User: A lysine on one strand of my target, a DUF3319 domain-containing protein from a Vibrio bacterium, sits amid several loop residues of an antibody Fv. What surrounds it?

Target, possibly a single domain: MPILCSVGRKRESSGSPQAENFNGYALKNDTGEANTWYCFFNGRLIKGSKIAIQKHIEAYIIAKQKAEQQRK

Starting Fv: VH: EVQLLESGGGLVQPGGSLRLSCAASGFTFSKHDMAWVRQAPGKGLEWVSRIDFFNGSTHYADSVKGRFTISRDNSKNTLYLQMNSLRAEDTAVYYCAGWTPPDYYGGLIFQDRYLAHWGQGTLVTVSS VL: DIQMTQSPSSLSASVGDRVTITCRASQSVSSFLAWYQQKPGKAPKLLIYKASSLHTGVPSRFSGSGSGTEFSLTISGLQPDDFATYYCQQSKSNPWTFGQGTKVEIK

Here is the predicted structure of the unmutated complex.
């Protein structure tokens, strides 16, 4: 029975890199500091706070959905 | 004008060590990711290592992991590559390279993954 | 790792010719592909990014096209200055990988 290691999910005292999947995009933070999140997004490395990265990804998804609607 | 000037190449025996340096100017060095790319004589390009500016993360090609160490000194605008346990297949011209300038938007930094700036290269020869 | 395969490995052409180099990826890289030019004894130079965007200062005779797994670099009206080796590079996923290069020789 493999033991689930929930680094970053349960805030264990490991001090290891934090990671989160957000709408299929991998967000990572190697230091734990608030502004050191990064995401490889559409050929670019995006760096900053988790919330700012999430907001950017959401805006892209909304724009993509609008473009799909207009083609129909 | 962006300039990248490599130094520290030379002839070394297998198992030896060298330290490469890359002096940078013409941009805000501390805000840019940097890389080393090498080219064996008569061969193509191979990325070697990169260092991310915002968290200091380092990344290596499998062929050099455990032997090479990338580092930077922002106070000297200098990138380094420490090469240990050198092998004949490490013989190459080593280029210092820099990314396209970052964009700043919406509280985020955007770094394109294209190498817009290259130094002249420094030759490393590993031979008996 | 994403393998990048260029063809041809080399070609010879005359000044004024139209030359096309292809680059194939082992899995989709979307539009995240760059082209570099390298002249003998010189460092590489970025030509094209995002498959089709010309980098600043690159002559308009260079063009790029493609997406997914198949990409092309075209030189329309080949000049003596275009004698060089050309490399594609994917920037979709780590590790970045380069094609093996295409050497263009001017007759």
């Amino acid at each position: 029975m493999p033991i689930l290691c929930s680094v970053g999910r349960k805030r264990e005292s490991s001090g290891s890199p934090q990671a989160e999947n957000f709408n299929g995009y991998a967000l990572k933070n190697d230091t734990g500091e608030a502004n050191t999140w990064y995401c490889f997004f559409n050929g670019r490395l995006i760096k900053g706070s988790k919330i700012a990265i999430q907001k950017h990804i959401e805006a892209y998804i909304i724009a993509k959905q609008k473009a799909e609607q207009q083609r129909k | 004008e962006v300039q990248l000037l490599e130094s520290g190449g030379g002839l070394v025996q297998p198992g030896g060590s060298l330290r490469l340096s890359c002096a940078a100017s013409g941009f805000t060095f501390s805000k840019h990711d940097m890389a080393w790319v090498r080219q064996a004589p008569g061969k193509g390009l191979e990325w070697v290592s990169r260092i991310d500016f915002f968290n200091g993360s380092t990344h290596y090609a499998d062929s050099v992991k455990g032997r090479f160490t990338i580092s930077r000194d922002n106070s000297k605008n200098t990138l380094y590559l420490q090469m240990n346990s050198l092998r004949a297949e490490d013989t190459a011209v080593y280029y210092c390279a820099g990314w396209t300038p970052p964009d700043y938007y919406g509280g985020l930094i955007f770094q394109d993954r294209y190498l817009a700036h290259w130094g002249q290269g420094t030759l490393v020869t590993v031979s008996s | 790792d994403i393998q990048m395969t260029q063809s041809p490995s080399s070609l010879s052409a005359s000044v004024g010719d139209r030359v096309t180099i292809t680059c194939r990826a082992s899995q989709s890289v979307s539009s995240f592909l760059a082209w570099y030019q390298q002249k003998p004894g010189k460092a590489p130079k970025l030509l094209i990014y995002k498959a089709s965007s010309l980098h600043t200062g690159v002559p308009s005779r260079f063009s790029g096209s493609g997406s997914g797994t198949e990409f092309s670099l075209t030189i329309s009206g080949l000049q003596p200055d275009d004698f060089a080796t050309y490399y594609c590079q994917q920037s979709k996923s780590n590790p970045w990988t380069f094609g093996q290069g295409t050497k263009v020789e001017i007759k």

Expert: That is K47. Numbering is sequential along each chain; HC and LC mark the antibody's heavy and light chains, and unmarked residues are the target's. K47 forms a salt bridge with HC D33, while CDR-H3 pairs with its strand, R44 to G48, and reaches a neighbouring helix. All structures and binding effects here are computed, not measured.

User: Rate the first round, HC I109P with HC F110Y: helps, hurts, or neutral?

Expert: It is predicted to hurt badly, leaving no reliable pose. HC I109 hydrogen-bonds to K47 backbone to backbone, and HC F110 lies against R44, I46 and H56. Proline lacks a backbone NH and may disrupt the pairing, though the added hydroxyl could also matter.

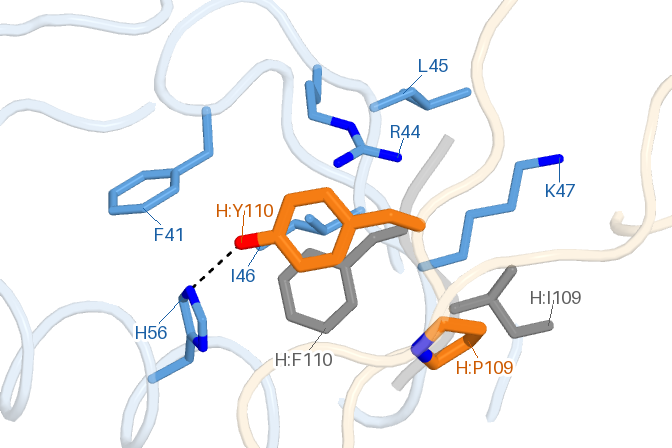
HC I109P and HC F110Y near R44, I46, K47 and H56, with old side chains gray, new ones orange and the target blue. Only one of the repeated predictions is pictured each time, with dashes for its possible hydrogen bonds; some don't hold up in repeat predictions, and the text doesn't count them.

User: Would HC N55D with HC L108V strengthen the grip?

Expert: No, the predicted grip weakens sharply, without a dependable pose. HC L108 nestles among I46, A52, I53 and H56, where valine may fall short. HC N55 grazes D30, which could repel an aspartate.

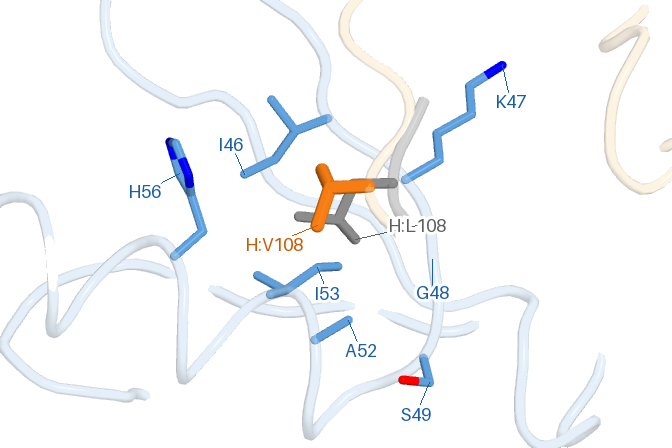
HC L108V near I46, A52, I53 and H56.

User: Is the HC I109Y, HC D112Y version better than the working design?

Expert: They are predicted to be on par. HC Y109 keeps the backbone bond to K47, and HC Y112 rests against R44 in place of a salt bridge. That charge pair seems dispensable here.

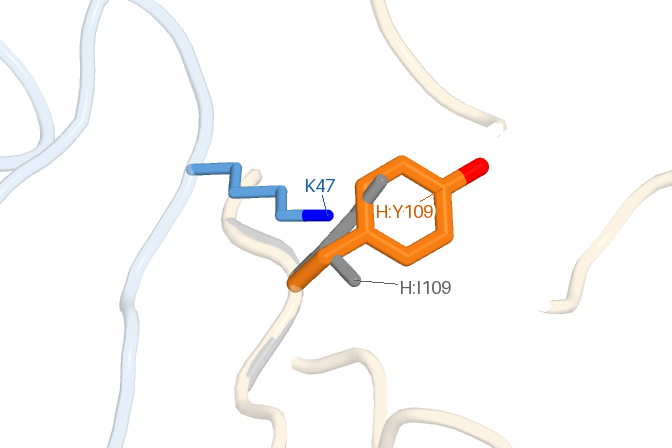
HC I109Y beside K47.

User: Would HC L108R with LC S93D tighten or loosen the grip?

Expert: Loosen it greatly, by prediction, with no trustworthy pose. LC S93 has no steady contact, so suspicion falls on putting charge into HC L108's largely hydrophobic patch.

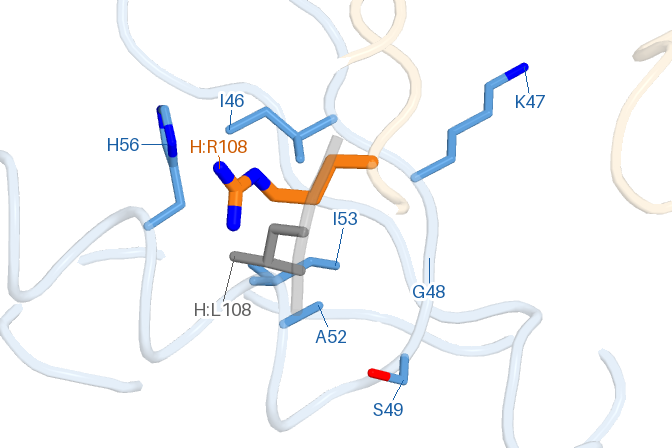
HC L108R near I46, A52, I53 and H56.

User: How do HC F54L and HC D112K rate?

Expert: They hurt predicted binding. In CDR-H2, HC L54 keeps K47 but loses the ring's contacts with T36 and Y38. HC K112 replaces the salt bridge with a like charge against R44. Either could outweigh LC K50's new contact with G43.

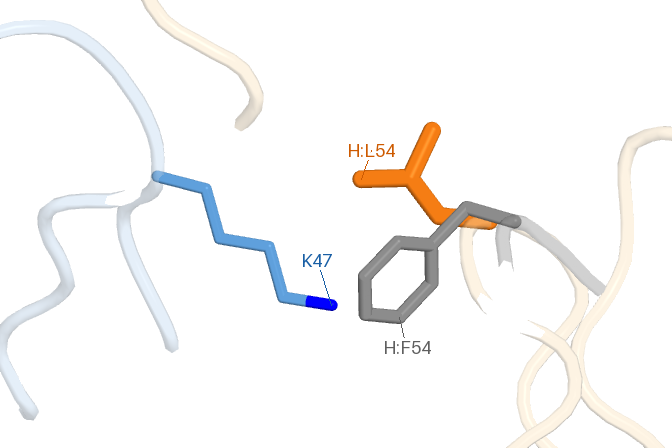
HC F54L beside K47, with the old binder laid onto the new pose.

User: Would HC L108F with HC D112T strengthen binding?

Expert: No, expect much weaker binding; no convincing pose emerges. Phenylalanine may be too bulky for the leucine's place, while threonine cannot form a salt bridge with R44.

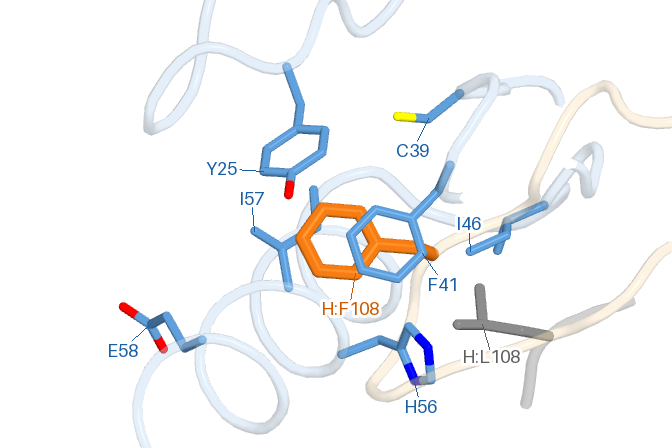
HC L108F near I46, H56 and I57, laid onto the earlier pose.

User: Does HC Y104S with HC R113N make a better binder?

Expert: Yes, a better predicted binder, and it becomes the working design. HC 104 has no steady contact either way. HC N113 only brushes L45, where arginine lay against F40 and L45. Elsewhere, HC D52 gains a salt bridge with K47 and HC F54 reaches G48. Smaller side chains may let the loops settle differently.

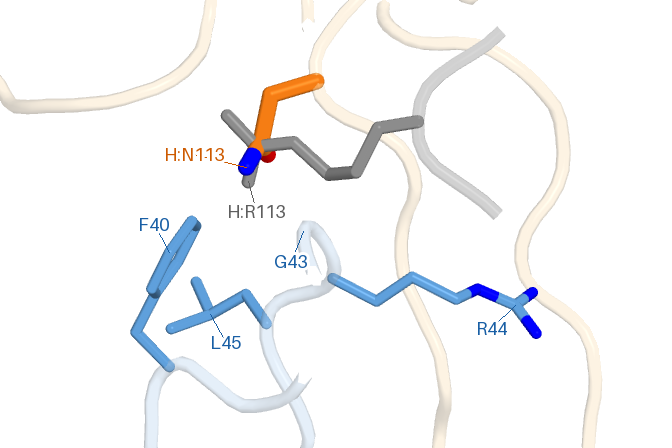
HC R113N near F40, G43, R44 and L45.

User: Tighter or looser with HC Q111E and HC D112Y?

Expert: Far looser in the prediction, with no credible pose. HC Q111 pairs with L45's backbone and hydrogen-bonds to K47, while HC D112 bridges to R44. The tyrosine was tolerated earlier, in another combination, so glutamate is the likelier cause.

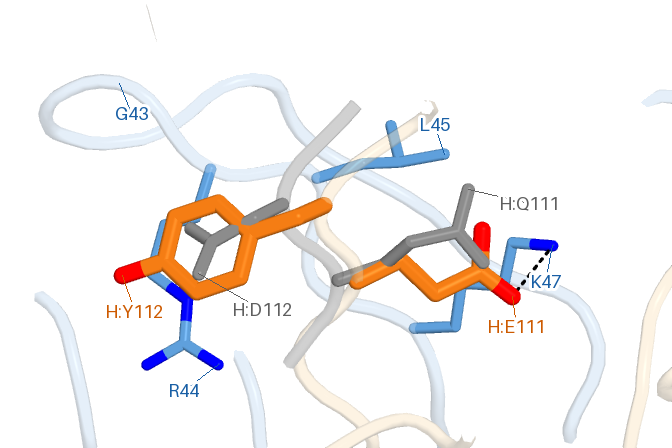
HC Q111E and HC D112Y near R44, L45 and K47.

User: Rate HC S57Y with HC I109M.

Expert: The pair is predicted to hurt. HC Y57 presses on D30, which serine only skimmed, and HC M109 keeps the backbone bond to K47. HC F54 loses G48, but the contacts offer no clear explanation.

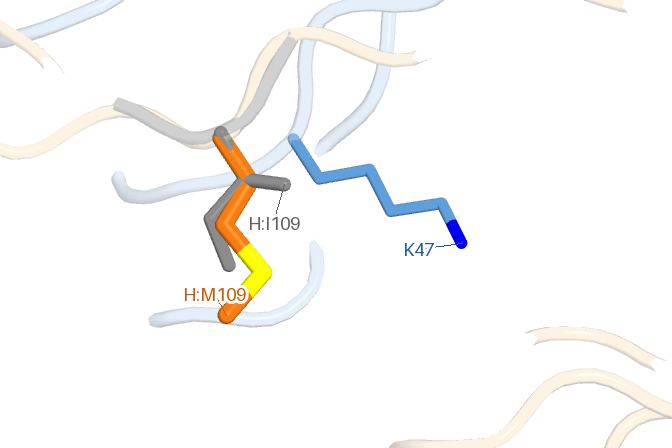
HC I109M beside K47.

User: Would HC D52Q with HC F54N strengthen the grip?

Expert: Yes, predicted binding strengthens, and both edits join the working design. HC Q52 trades its salt bridge for a hydrogen bond to K47 and packing against L45 and K47. HC N54 also hydrogen-bonds to K47, giving up N35, T36 and G48. Neutral amides plausibly suit lysine by accepting bonds from its tip while flanking its stem.

The pose shifts too: HC I109 leans on K47, HC Q111 on L45, and HC N113 bonds to G43's backbone. HC Q111's bond to K47 disappears, as do the R44 salt bridges from HC D103 and HC D112.

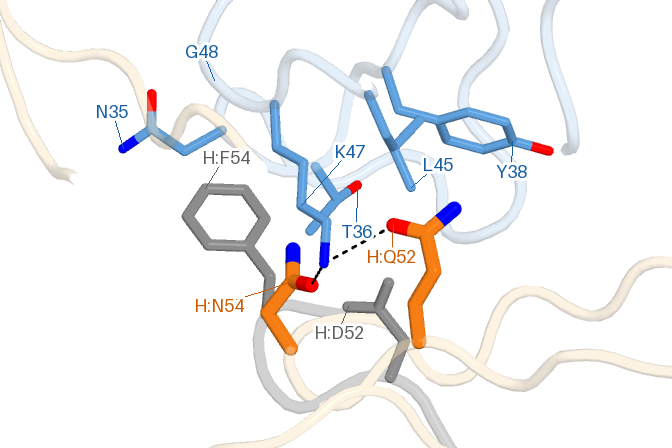
HC D52Q and HC F54N near T36, Y38, L45 and K47.

User: Is the HC Q52D, HC I109T version better?

Expert: No, it is predicted to be far poorer. Salt bridges return at K47 and R44, and HC T109 keeps the backbone bond. However, HC 52, HC 109 and HC Q111 lose their packing along L45 and K47, which the charge pairs apparently cannot replace.

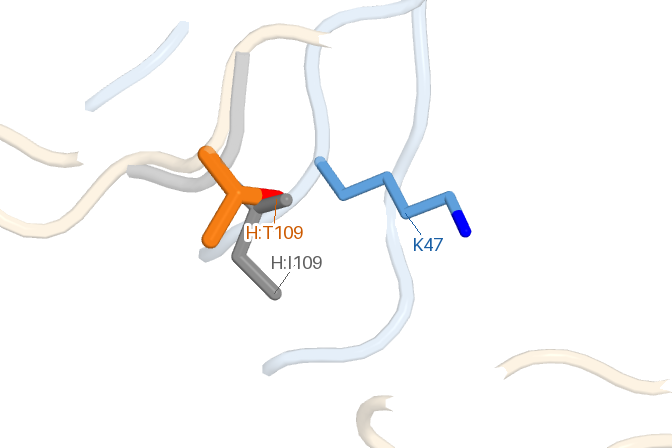
HC I109T beside K47.

User: Would HC G107D with HC D112E tighten or loosen it?

Expert: Loosen it considerably, as modelled. HC D107 grazes A52 as well as K47 and G48, and HC E112 lies against R44 as aspartate did. Such small contact changes leave the drop unexplained.

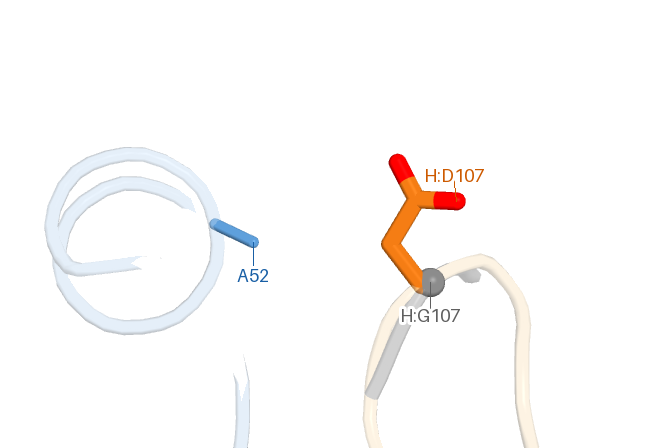
HC G107D beside A52.

User: Do HC F53Q and LC F32E help or hurt?

Expert: They hurt predicted binding heavily. HC 53 still just brushes K47, and LC 32 still meets N42 and G43. HC Q52 gains Y38, but it and HC N54 lose their hydrogen bonds to K47, a plausible cause.

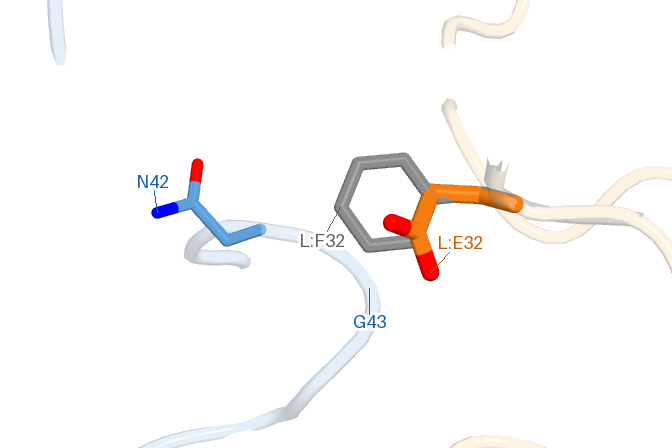
LC F32E beside N42 and G43, with the old binder laid onto the new pose.

User: Would HC R50W with LC F32T strengthen binding?

Expert: No, predicted binding stays roughly level. Tryptophan covers F40 and L45, which arginine hardly reached, while threonine keeps G43 but loses N42. These may cancel. The R44 salt bridges return without evident benefit.

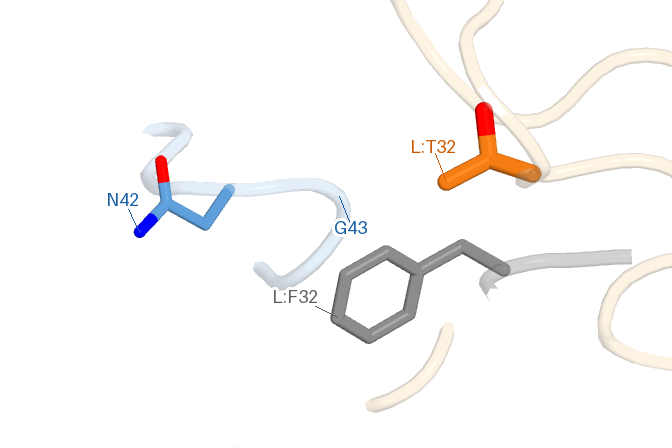
LC F32T beside N42 and G43.

User: Is HC R50N with LC S91G any better?

Expert: It is predicted to be on par. HC 50 loses its faint contact with F40 and L45, and LC 91 still skims G43. HC Q52's hydrogen bond to K47 goes too, so that bond alone seems expendable.

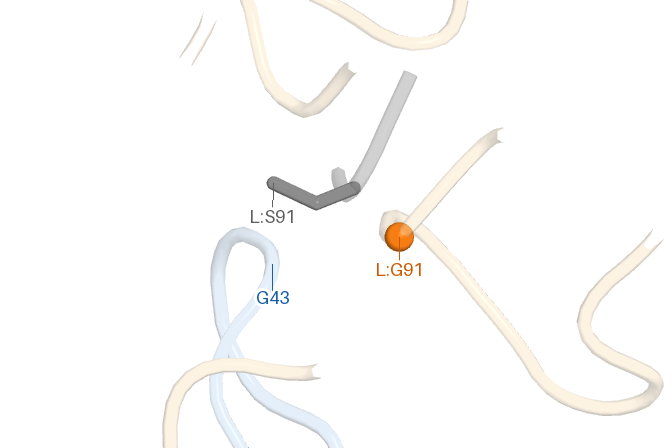
LC S91G beside G43.

User: Tighter or looser with HC N54E and HC G107W?

Expert: Much looser, the prediction suggests, with no reliable pose. Glutamate replaces an amide bonded to K47, and tryptophan adds bulk where glycine passes K47 and G48. Either could be responsible.

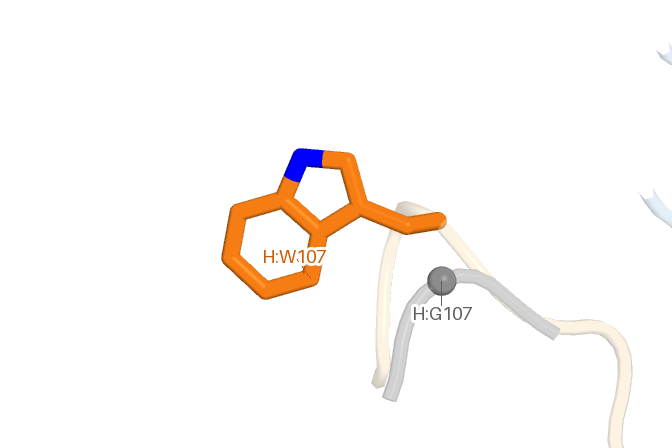
HC G107W laid onto the earlier pose, with no target residue close enough to draw.

User: Rate HC N54H with LC S91T.

Expert: A large predicted loss. Histidine touches K47 without asparagine's hydrogen bond, and LC T91 brushes F40 instead of G43. HC Q52 loses packing on L45, HC L108 on I46 and HC I109 on K47. The R44 salt bridges and HC Q111's bond to K47 return, apparently without compensating.

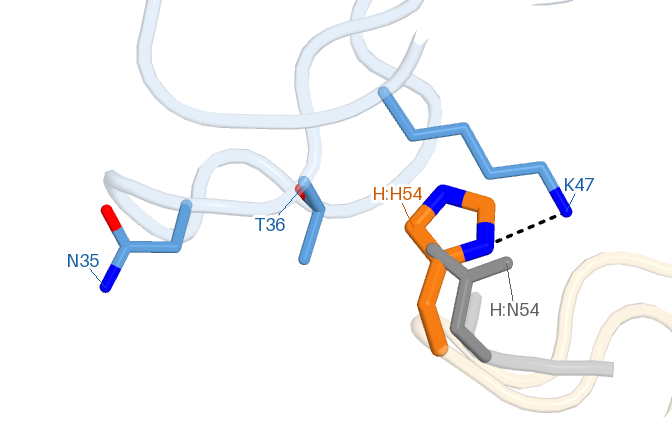
HC N54H near N35, T36 and K47.

User: Which design comes out best, and what does this target want?

Expert: The working design carrying HC D52Q, HC F54N, HC Y104S and HC R113N, predicted to bind far better than the start: VH: EVQLLESGGGLVQPGGSLRLSCAASGFTFSKHDMAWVRQAPGKGLEWVSRIQFNNGSTHYADSVKGRFTISRDNSKNTLYLQMNSLRAEDTAVYYCAGWTPPDSYGGLIFQDNYLAHWGQGTLVTVSS VL: DIQMTQSPSSLSASVGDRVTITCRASQSVSSFLAWYQQKPGKAPKLLIYKASSLHTGVPSRFSGSGSGTEFSLTISGLQPDDFATYYCQQSKSNPWTFGQGTKVEIK

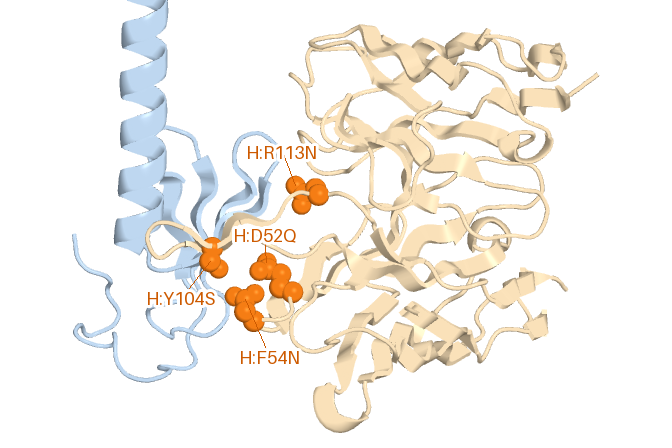
The final complex, target pale blue and binder pale orange, with changed side chains as orange spheres.

The predictions favor surrounding K47 with an acid at HC 33 and neutral amides at HC 52 and HC 54. They favor CDR-H3 pairing with the strand, backbone to backbone, through HC I109 and HC Q111, with HC N113 bonding to G43. Leucine at HC 108 and phenylalanine at HC 110 supply hydrophobic cover for I46 and the helix, while HC H59, LC W96 and LC F32 lay rings against Y38, F40, N42 and G43.

They argue against proline in the paired stretch, replacing HC L108 or HC G107, and sacrificing packing for salt bridges to R44. Since edits come in pairs, these single-position preferences remain inferences.